# Antibody side chains against ribosomal protein uS10

The site on bacterial small ribosomal subunit protein uS10 mixes greasy side chains, polar groups and exposed backbone across a helix, a loop and a strand. An antibody Fv that covers it has to fit the nonpolar surface while finding partners for the polar atoms it takes out of water. All structures and outcomes here came from a structural model, so they are plausible predictions that no experiment has checked.

Target: MATKPTTKKTTKKDEVQASKVRIVVRSFDYTIIDEAAKAIVETAERNGSMVSGPVPMPTKIKKFTVNRSFFVNKDARDQYEMRTHKRLIDIKEPTPKTIESLQNLHLPGGVEVEIKMI

Starting Fv: VH: QVQLVQSGAEVQKPGASVKVSCKASGYTLIIASYNWVRQATGQGLEWMGWMGVQNSLKGYAQKFQGRVTLTRNTSISTAYMELTSLRSEDTAVYYCATTLKTRDGSIFYLDYWGQGTLVTVSS VL: DIQLTQSPSSLSASVGDSVTITCRASQGDDDYLAWYQQRPGKVPEVLIYAASNLQSGVPSRFSGSGSGTDFTLTISSLQPEDVATYYCQKNLFFYVTFGQGTRLEIK

Structure prediction before any mutation:
Amino acid sequence: MATKPTTKKTTKKDEVQASKVRIVVRSFDYTIIDEAAKAIVETAERNGSMVSGPVPMPTKIKKFTVNRSFFVNKDARDQYEMRTHKRLIDIKEPTPKTIESLQNLHLPGGVEVEIKMI
Amino acid sequence: QVQLVQSGAEVQKPGASVKVSCKASGYTLIIASYNWVRQATGQGLEWMGWMGVQNSLKGYAQKFQGRVTLTRNTSISTAYMELTSLRSEDTAVYYCATTLKTRDGSIFYLDYWGQGTLVTVSS
Amino acid sequence: DIQLTQSPSSLSASVGDSVTITCRASQGDDDYLAWYQQRPGKVPEVLIYAASNLQSGVPSRFSGSGSGTDFTLTISSLQPEDVATYYCQKNLFFYVTFGQGTRLEIK
């Protein structure tokens, strides 16, 4: 026996497709972000949702130059980078159970996860 | 039982930012998420966004996307809402409210509300 | 996005009357709808969850019904303390939407 999907159209906006949810994952640590993305995808699939991704996005790099001493020359300067990694995961026809499961998901520290309607 | 206590009233100038805190006490382990809702005087309730407690999962209402940032500090059971680029129409009472883990379907319903924080934006 | 439209926007009724407030959603086919009461000067409180379930501690004169896009809140035998603004709320997953509110007064 199979459960059926909901097919009722109830909006005043005729022919609007069901919304997708986009999950945006950010972290300074690329190993943590891939672990988090995997956990999110597995959770959504386990709850019967169709998932696209994770899609890696361009890493944002911020660079800083700091002079180290009063004997500074160009070659003695320190340069630092801050890398922000980003992954996109799209969930088609998410269920209320999917959101509940994602809310309870254990994710590593240092990961920011934002849900958007698209 | 959960109690939510918010930071005090604020007066801000247009273009400034405000950060409202919401401290939870009592059986805080049952909290599933913090939600932020505002209400201008004599007006209805307007949902701003949501942040889960278990992880950093969050979402914003489209109207506030780009201006609102939700954060939390789990060690002191406190949630924060920051709203930037303030305008006079942002003058409102800002509520934090929680959903609970322990009630069937309760992750969608706002069971406990803070007392509200009046934010006034005027020149 | 879900839009919730409440009817009426305001009403005035006598103690003992039965009143009905409706909430129409622009989309949806589930019963994840709640009703809130906000008394003057107070914070909102949940009355009804999942369309028809009475929150603990709420008087039995409050009842809810409906599913999908059409929902109702009924207050039978109106009491003076029922003066408030009533809001419906529905979710599209994590997105919360409130109706515009219905102001109830006792005449």

Numbering is sequential along each chain. Binder residues are marked VH or VL, and unmarked residues belong to the target. Each design was built on the current lead, initially the starting Fv, and compared with it.

## VH N55M + VH K58W + VL Y32V

VH N55, in CDR-H2, hydrogen-bonded to the backbone of L102 and L105 and touched L107. Nearby VH K58 formed a salt bridge with E112, and VL Y32, in CDR-L1, rested on P96. The design with all three replacements ranked lower and was dropped.

VH M55 lay against L105 and L107 without the hydrogen bonds. VH W58 kept the backbone pairing with V113 and I115 but lost the salt bridge, and VL V32 made no lasting contact. Giving up polar pairings may have been costly, although no replacement could be blamed individually.

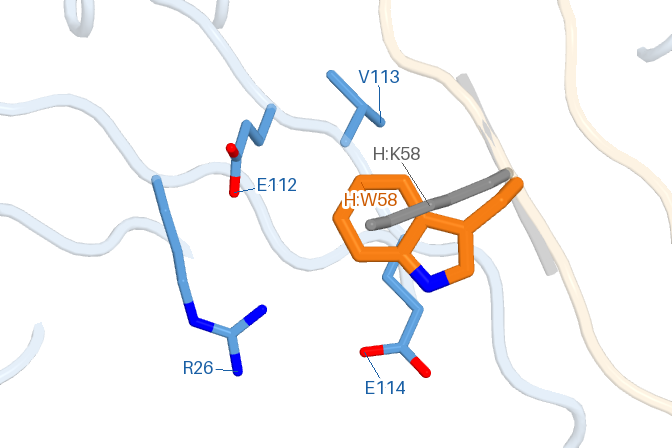
VH K58W beside R26, E112, V113 and E114, with the old side chain in gray, the new one in orange and target residues in blue. In every panel, a dashed line is a polar contact in that particular model; the text counts only contacts that most of the models share.

## VL Y95F

VL Y95, in CDR-L3, touched M117 and hydrogen-bonded to its backbone. Removing the hydroxyl was predicted to be advantageous, and this design became the current lead.

VL F95 spread over I115, K116 and M117. Freed from placing a hydroxyl, the ring probably settled better along the strand, outweighing the loss of its own hydrogen bond and of one between VH Q54 and H106.

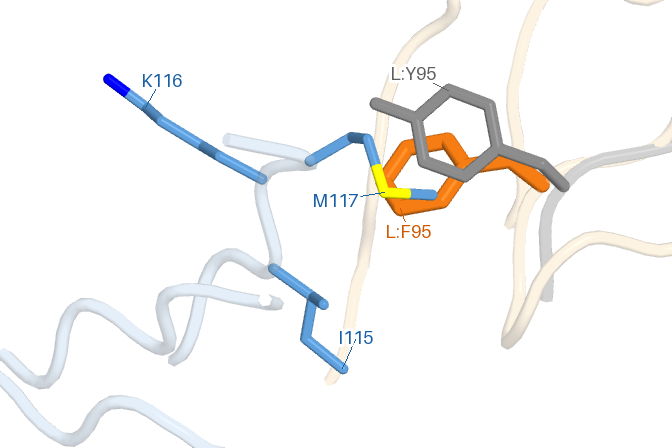
VL Y95F beside I115, K116 and M117.

## VH G105P

VH G105, in CDR-H3, only grazed E100. Proline was predicted to be tolerated, ranking about level, and the glycine stayed.

VH P105 met P96 and VL F93 gained contacts, but VH W50 lost Q103 and VH I107 lost E100. These gains and losses may have cancelled.

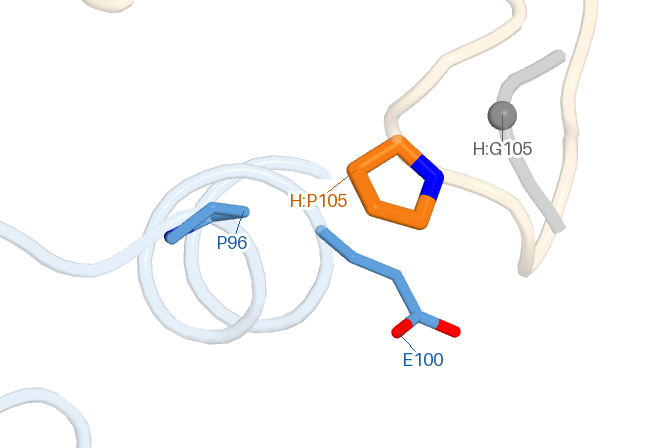
VH G105P beside P96 and E100.

## VH S56T

VH S56, in CDR-H2, hydrogen-bonded to the backbone of V111 and paired its own backbone with V113. The threonine design scored above the current lead and took its place.

VH T56 kept the bond to V111 and also packed against that residue. Its extra methyl probably added nonpolar contact while preserving the hydroxyl, and β-branched residues generally suit an extended backbone.

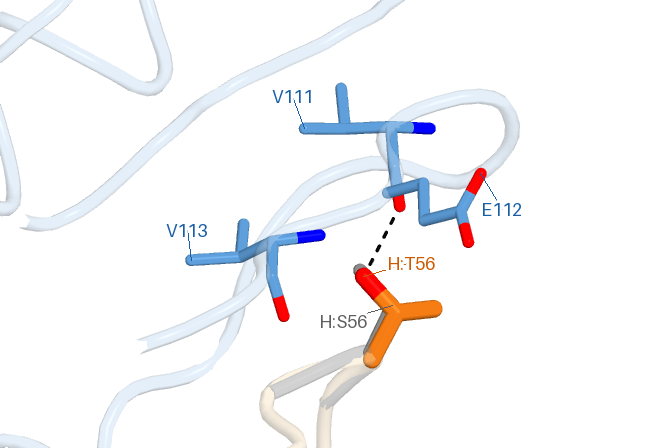
VH S56T beside V111, E112 and V113.

## VH R103Q + VL F93K + VL F95I

VH R103, in CDR-H3, was at the fringe of E100. In CDR-L3, VL F93 covered S19, V21, E93, P94, I99 and M117, while VL F95 lay along I115 to M117. The combination came out far behind in the prediction and was discarded.

VH Q103 remained peripheral. VL K93 gained a hydrogen bond to S19 but lost V21, E93 and I99, and VL I95 reached only M117. Reduced aromatic cover of this largely nonpolar patch was the likeliest cause, though the replacements were not separated.

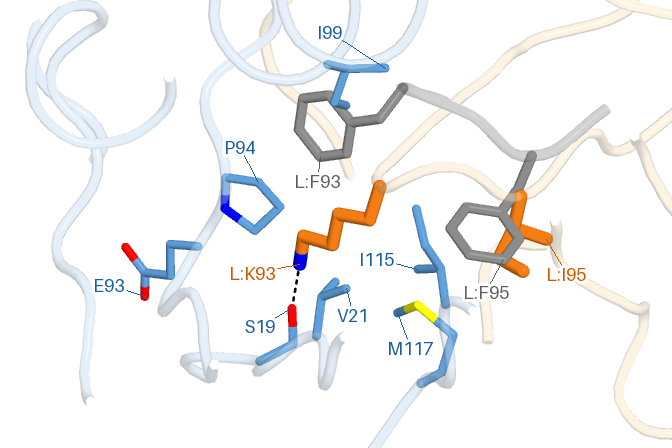
VL F93K + VL F95I beside S19, V21, E93, P94, I99, I115 and M117.

## VH Q54F

VH Q54, in CDR-H2, lightly brushed N104, L105 and H106. Phenylalanine was predicted to be severely damaging, so the glutamine was retained.

The model could not place the complex reliably, leaving no new contacts to interpret. A rigid ring may fit poorly at this rather polar rim, but the faint original contacts did not explain so large a fall.

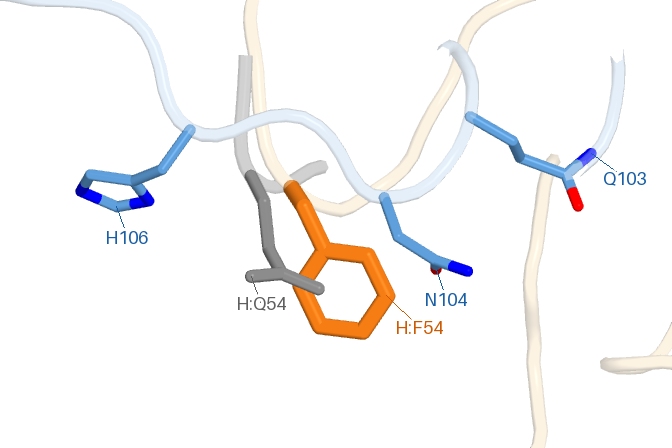
VH Q54F beside Q103, N104 and H106.

## VH N55Y + VH D104F + VH F108L

In the current lead, VH N55 hydrogen-bonded to the backbone of L102, Q103 and L105. In CDR-H3, VH D104 sat near the like-charged E100, and VH F108 covered P96, I99 and E100. This design was a much poorer predicted binder and was set aside.

VH Y55 touched L105, L107 and V113 but bonded only to L102. VH F104 removed the charge repulsion while hardly reaching E100, and VH L108 lost the phenylalanine's hold on the helix. As with VH N55M, the small amide may have been missed, but both tests involved other replacements.

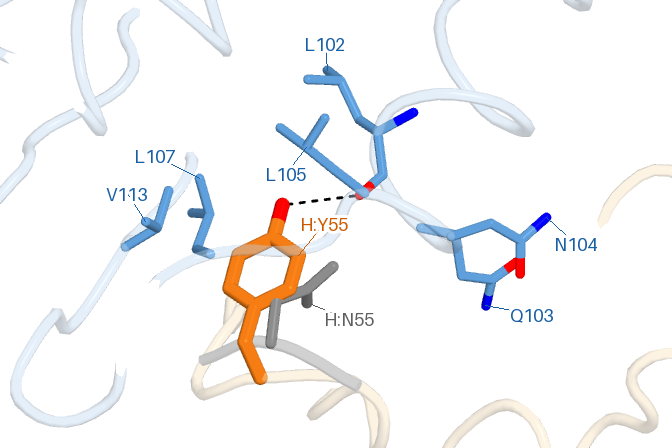
VH N55Y beside L102, Q103, N104, L105, L107 and V113.

## VH I107S

VH I107, in CDR-H3, leaned on I99, E100 and Q103 of the helix. Serine scored below the current lead and was not kept.

VH S107 had no persistent target contact, VH W50 lost Q103, and the backbone bond from VH G105 to E100 disappeared. The isoleucine probably both covered the helix and supported its neighbours.

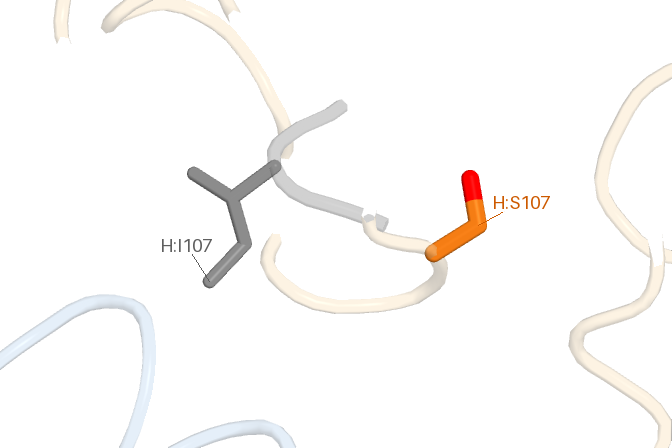
VH I107S, with the old binder overlaid on the new pose and no target residue near enough to draw.

## VH I107N

The same isoleucine, which spanned I99, E100 and Q103, was next replaced by asparagine. This design ranked far lower, leaving the current lead unchanged.

VH N107 also failed to hold the target, and the same VH W50 and VH G105 contacts vanished. Both results suggested a preference for nonpolar bulk here in this lead. The contacts did not show why asparagine fared worse than serine.

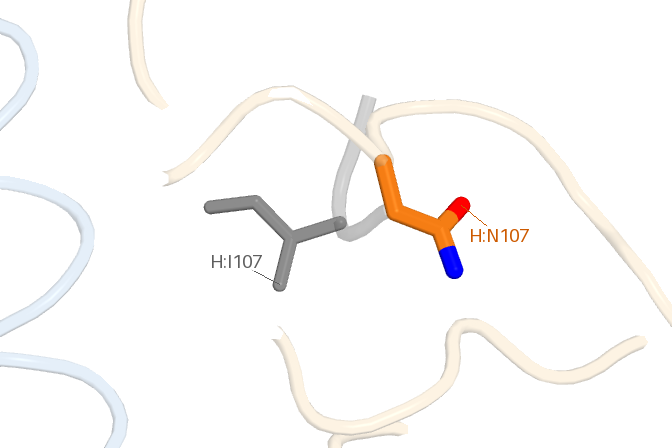
VH I107N, with the old binder superposed on the new pose and no target residue within drawing range.

## VL F95K

VL F95 lay against I115, K116 and M117. Lysine came out behind in the prediction, and phenylalanine remained.

VL K95 found no stable contact, and neighbouring VL F94 traded V21 and I99 for K116 and M117. A flexible cation near K116 was probably a poor substitute for a flat, nonpolar ring, consistent with the results for tyrosine and isoleucine.

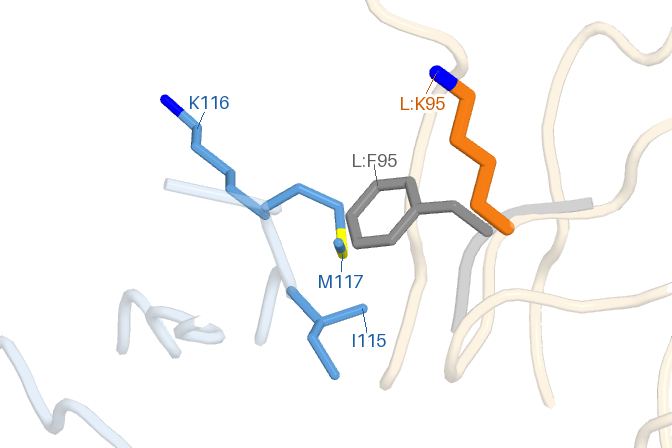
VL F95K beside I115, K116 and M117.

## VH L57G

VH L57, in CDR-H2, sat between helix and strand, touching L102, V113 and I115. The glycine design scored far below the current lead and was dropped.

No trustworthy arrangement of the complex emerged. Removing the side chain presumably emptied a hydrophobic groove and loosened the loop that paired with the strand.

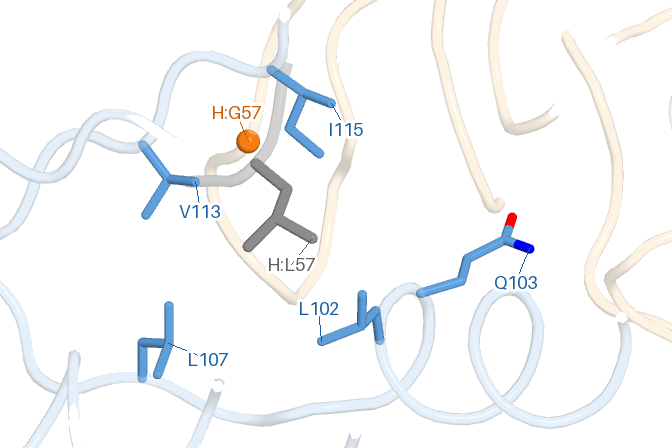
VH L57G beside L102, Q103, L107, V113 and I115.

## VH S33N + VL Q27R + VL F94N

VH S33, in CDR-H1, scarcely reached Q103, and VL Q27, in CDR-L1, had no regular target contact. VL F94, in CDR-L3, touched V21, I99, L102, Q103 and I115. The design was a better predicted binder and became the current lead with all three replacements.

VH N33 and VL N94 both hydrogen-bonded to Q103, while VL R27 just skimmed S19. VH L57 gained contact with Q103, and VH D104 no longer sat close to E100. Satisfying the Q103 amide may have outweighed the loss of the ring and of the VH I107 contacts with I99 and E100, but no replacement was tested alone.

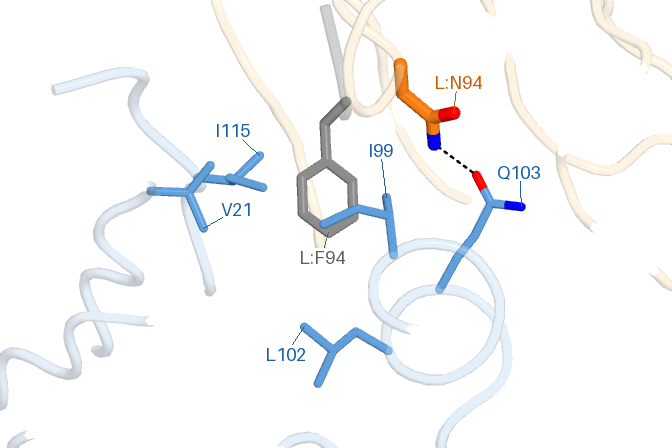
VL F94N beside V21, I99, L102, Q103 and I115.

## VH A32L

VH A32, in CDR-H1, made only glancing contact with Q103. Leucine ranked about the same and was not adopted.

VH L32 packed against Q103, but VH N55 lost its bond to that residue's backbone. The added contact may simply have offset this loss.

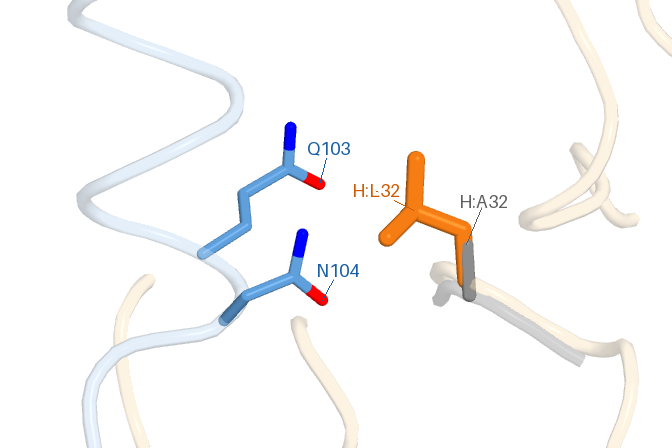
VH A32L beside Q103 and N104.

## VH L57W

VH L57 now touched L102, Q103, V113 and I115. Tryptophan was predicted to be strongly damaging, and the leucine stayed.

VH W57 kept those contacts and reached I23, I40 and L107 as well. However, the hydrogen bonds from VH N33 to Q103 and from VH N55 to L102 disappeared. The large ring probably displaced its polar neighbours. Together with the glycine result, this suggested a groove suited to a medium-sized side chain.

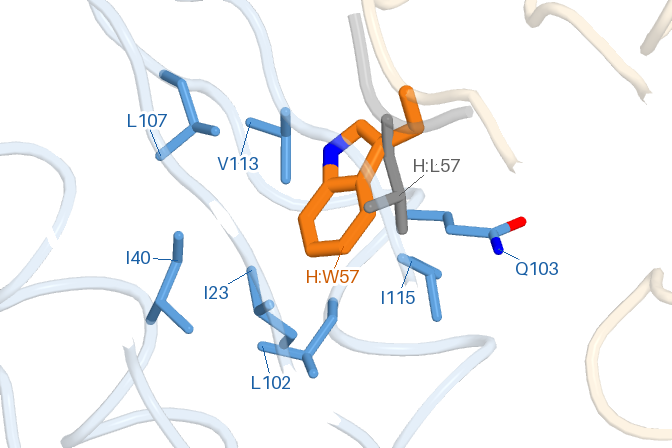
VH L57W beside I23, I40, L102, Q103, L107, V113 and I115.

## What uS10 wants from a binder

The best design carried VH S33N + VH S56T + VL Q27R + VL F94N + VL Y95F. It ranked far higher than the starting Fv, with a confidently modelled interface.

Final Fv: VH: QVQLVQSGAEVQKPGASVKVSCKASGYTLIIANYNWVRQATGQGLEWMGWMGVQNTLKGYAQKFQGRVTLTRNTSISTAYMELTSLRSEDTAVYYCATTLKTRDGSIFYLDYWGQGTLVTVSS VL: DIQLTQSPSSLSASVGDSVTITCRASRGDDDYLAWYQQRPGKVPEVLIYAASNLQSGVPSRFSGSGSGTDFTLTISSLQPEDVATYYCQKNLFNFVTFGQGTRLEIK

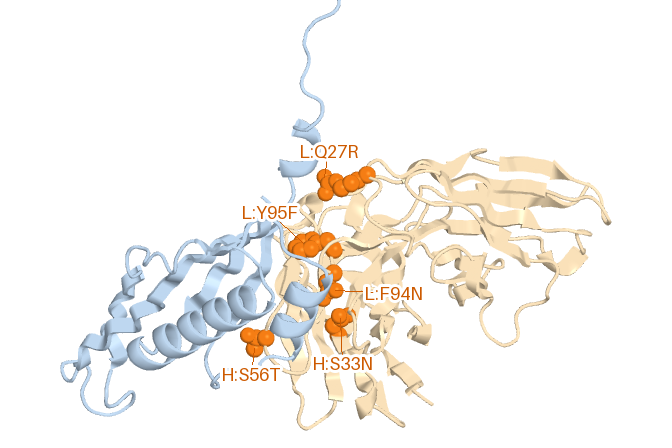
The whole final complex, with the target in pale blue, the binder in pale orange and side chains that differ from the start as orange spheres.

The predictions favored a CDR-H2 that fitted between helix and strand: leucine at VH 57 in the groove, and threonine at VH 56 against V111. The better designs also kept asparagine at VH 55 for the backbone around L102 to L105, and lysine at VH 58 for E112.

In CDR-L3, they favored phenylalanine at VL 95 along I115 to M117 and, less certainly, at VL 93 over V21, I99 and M117. Asparagines at VH 33 and VL 94 appeared to suit Q103, although their benefit was seen only together with VL Q27R.

The predictions argued against emptying or overfilling VH 57, phenylalanine at VH 54 and lysine at VL 95. Small polar residues at VH 107 also fared poorly while that position lay on the helix. Extra packing was favored where it fitted the space, and brought no predicted gain where it cost the neighbouring hydrogen bonds to L102 and Q103.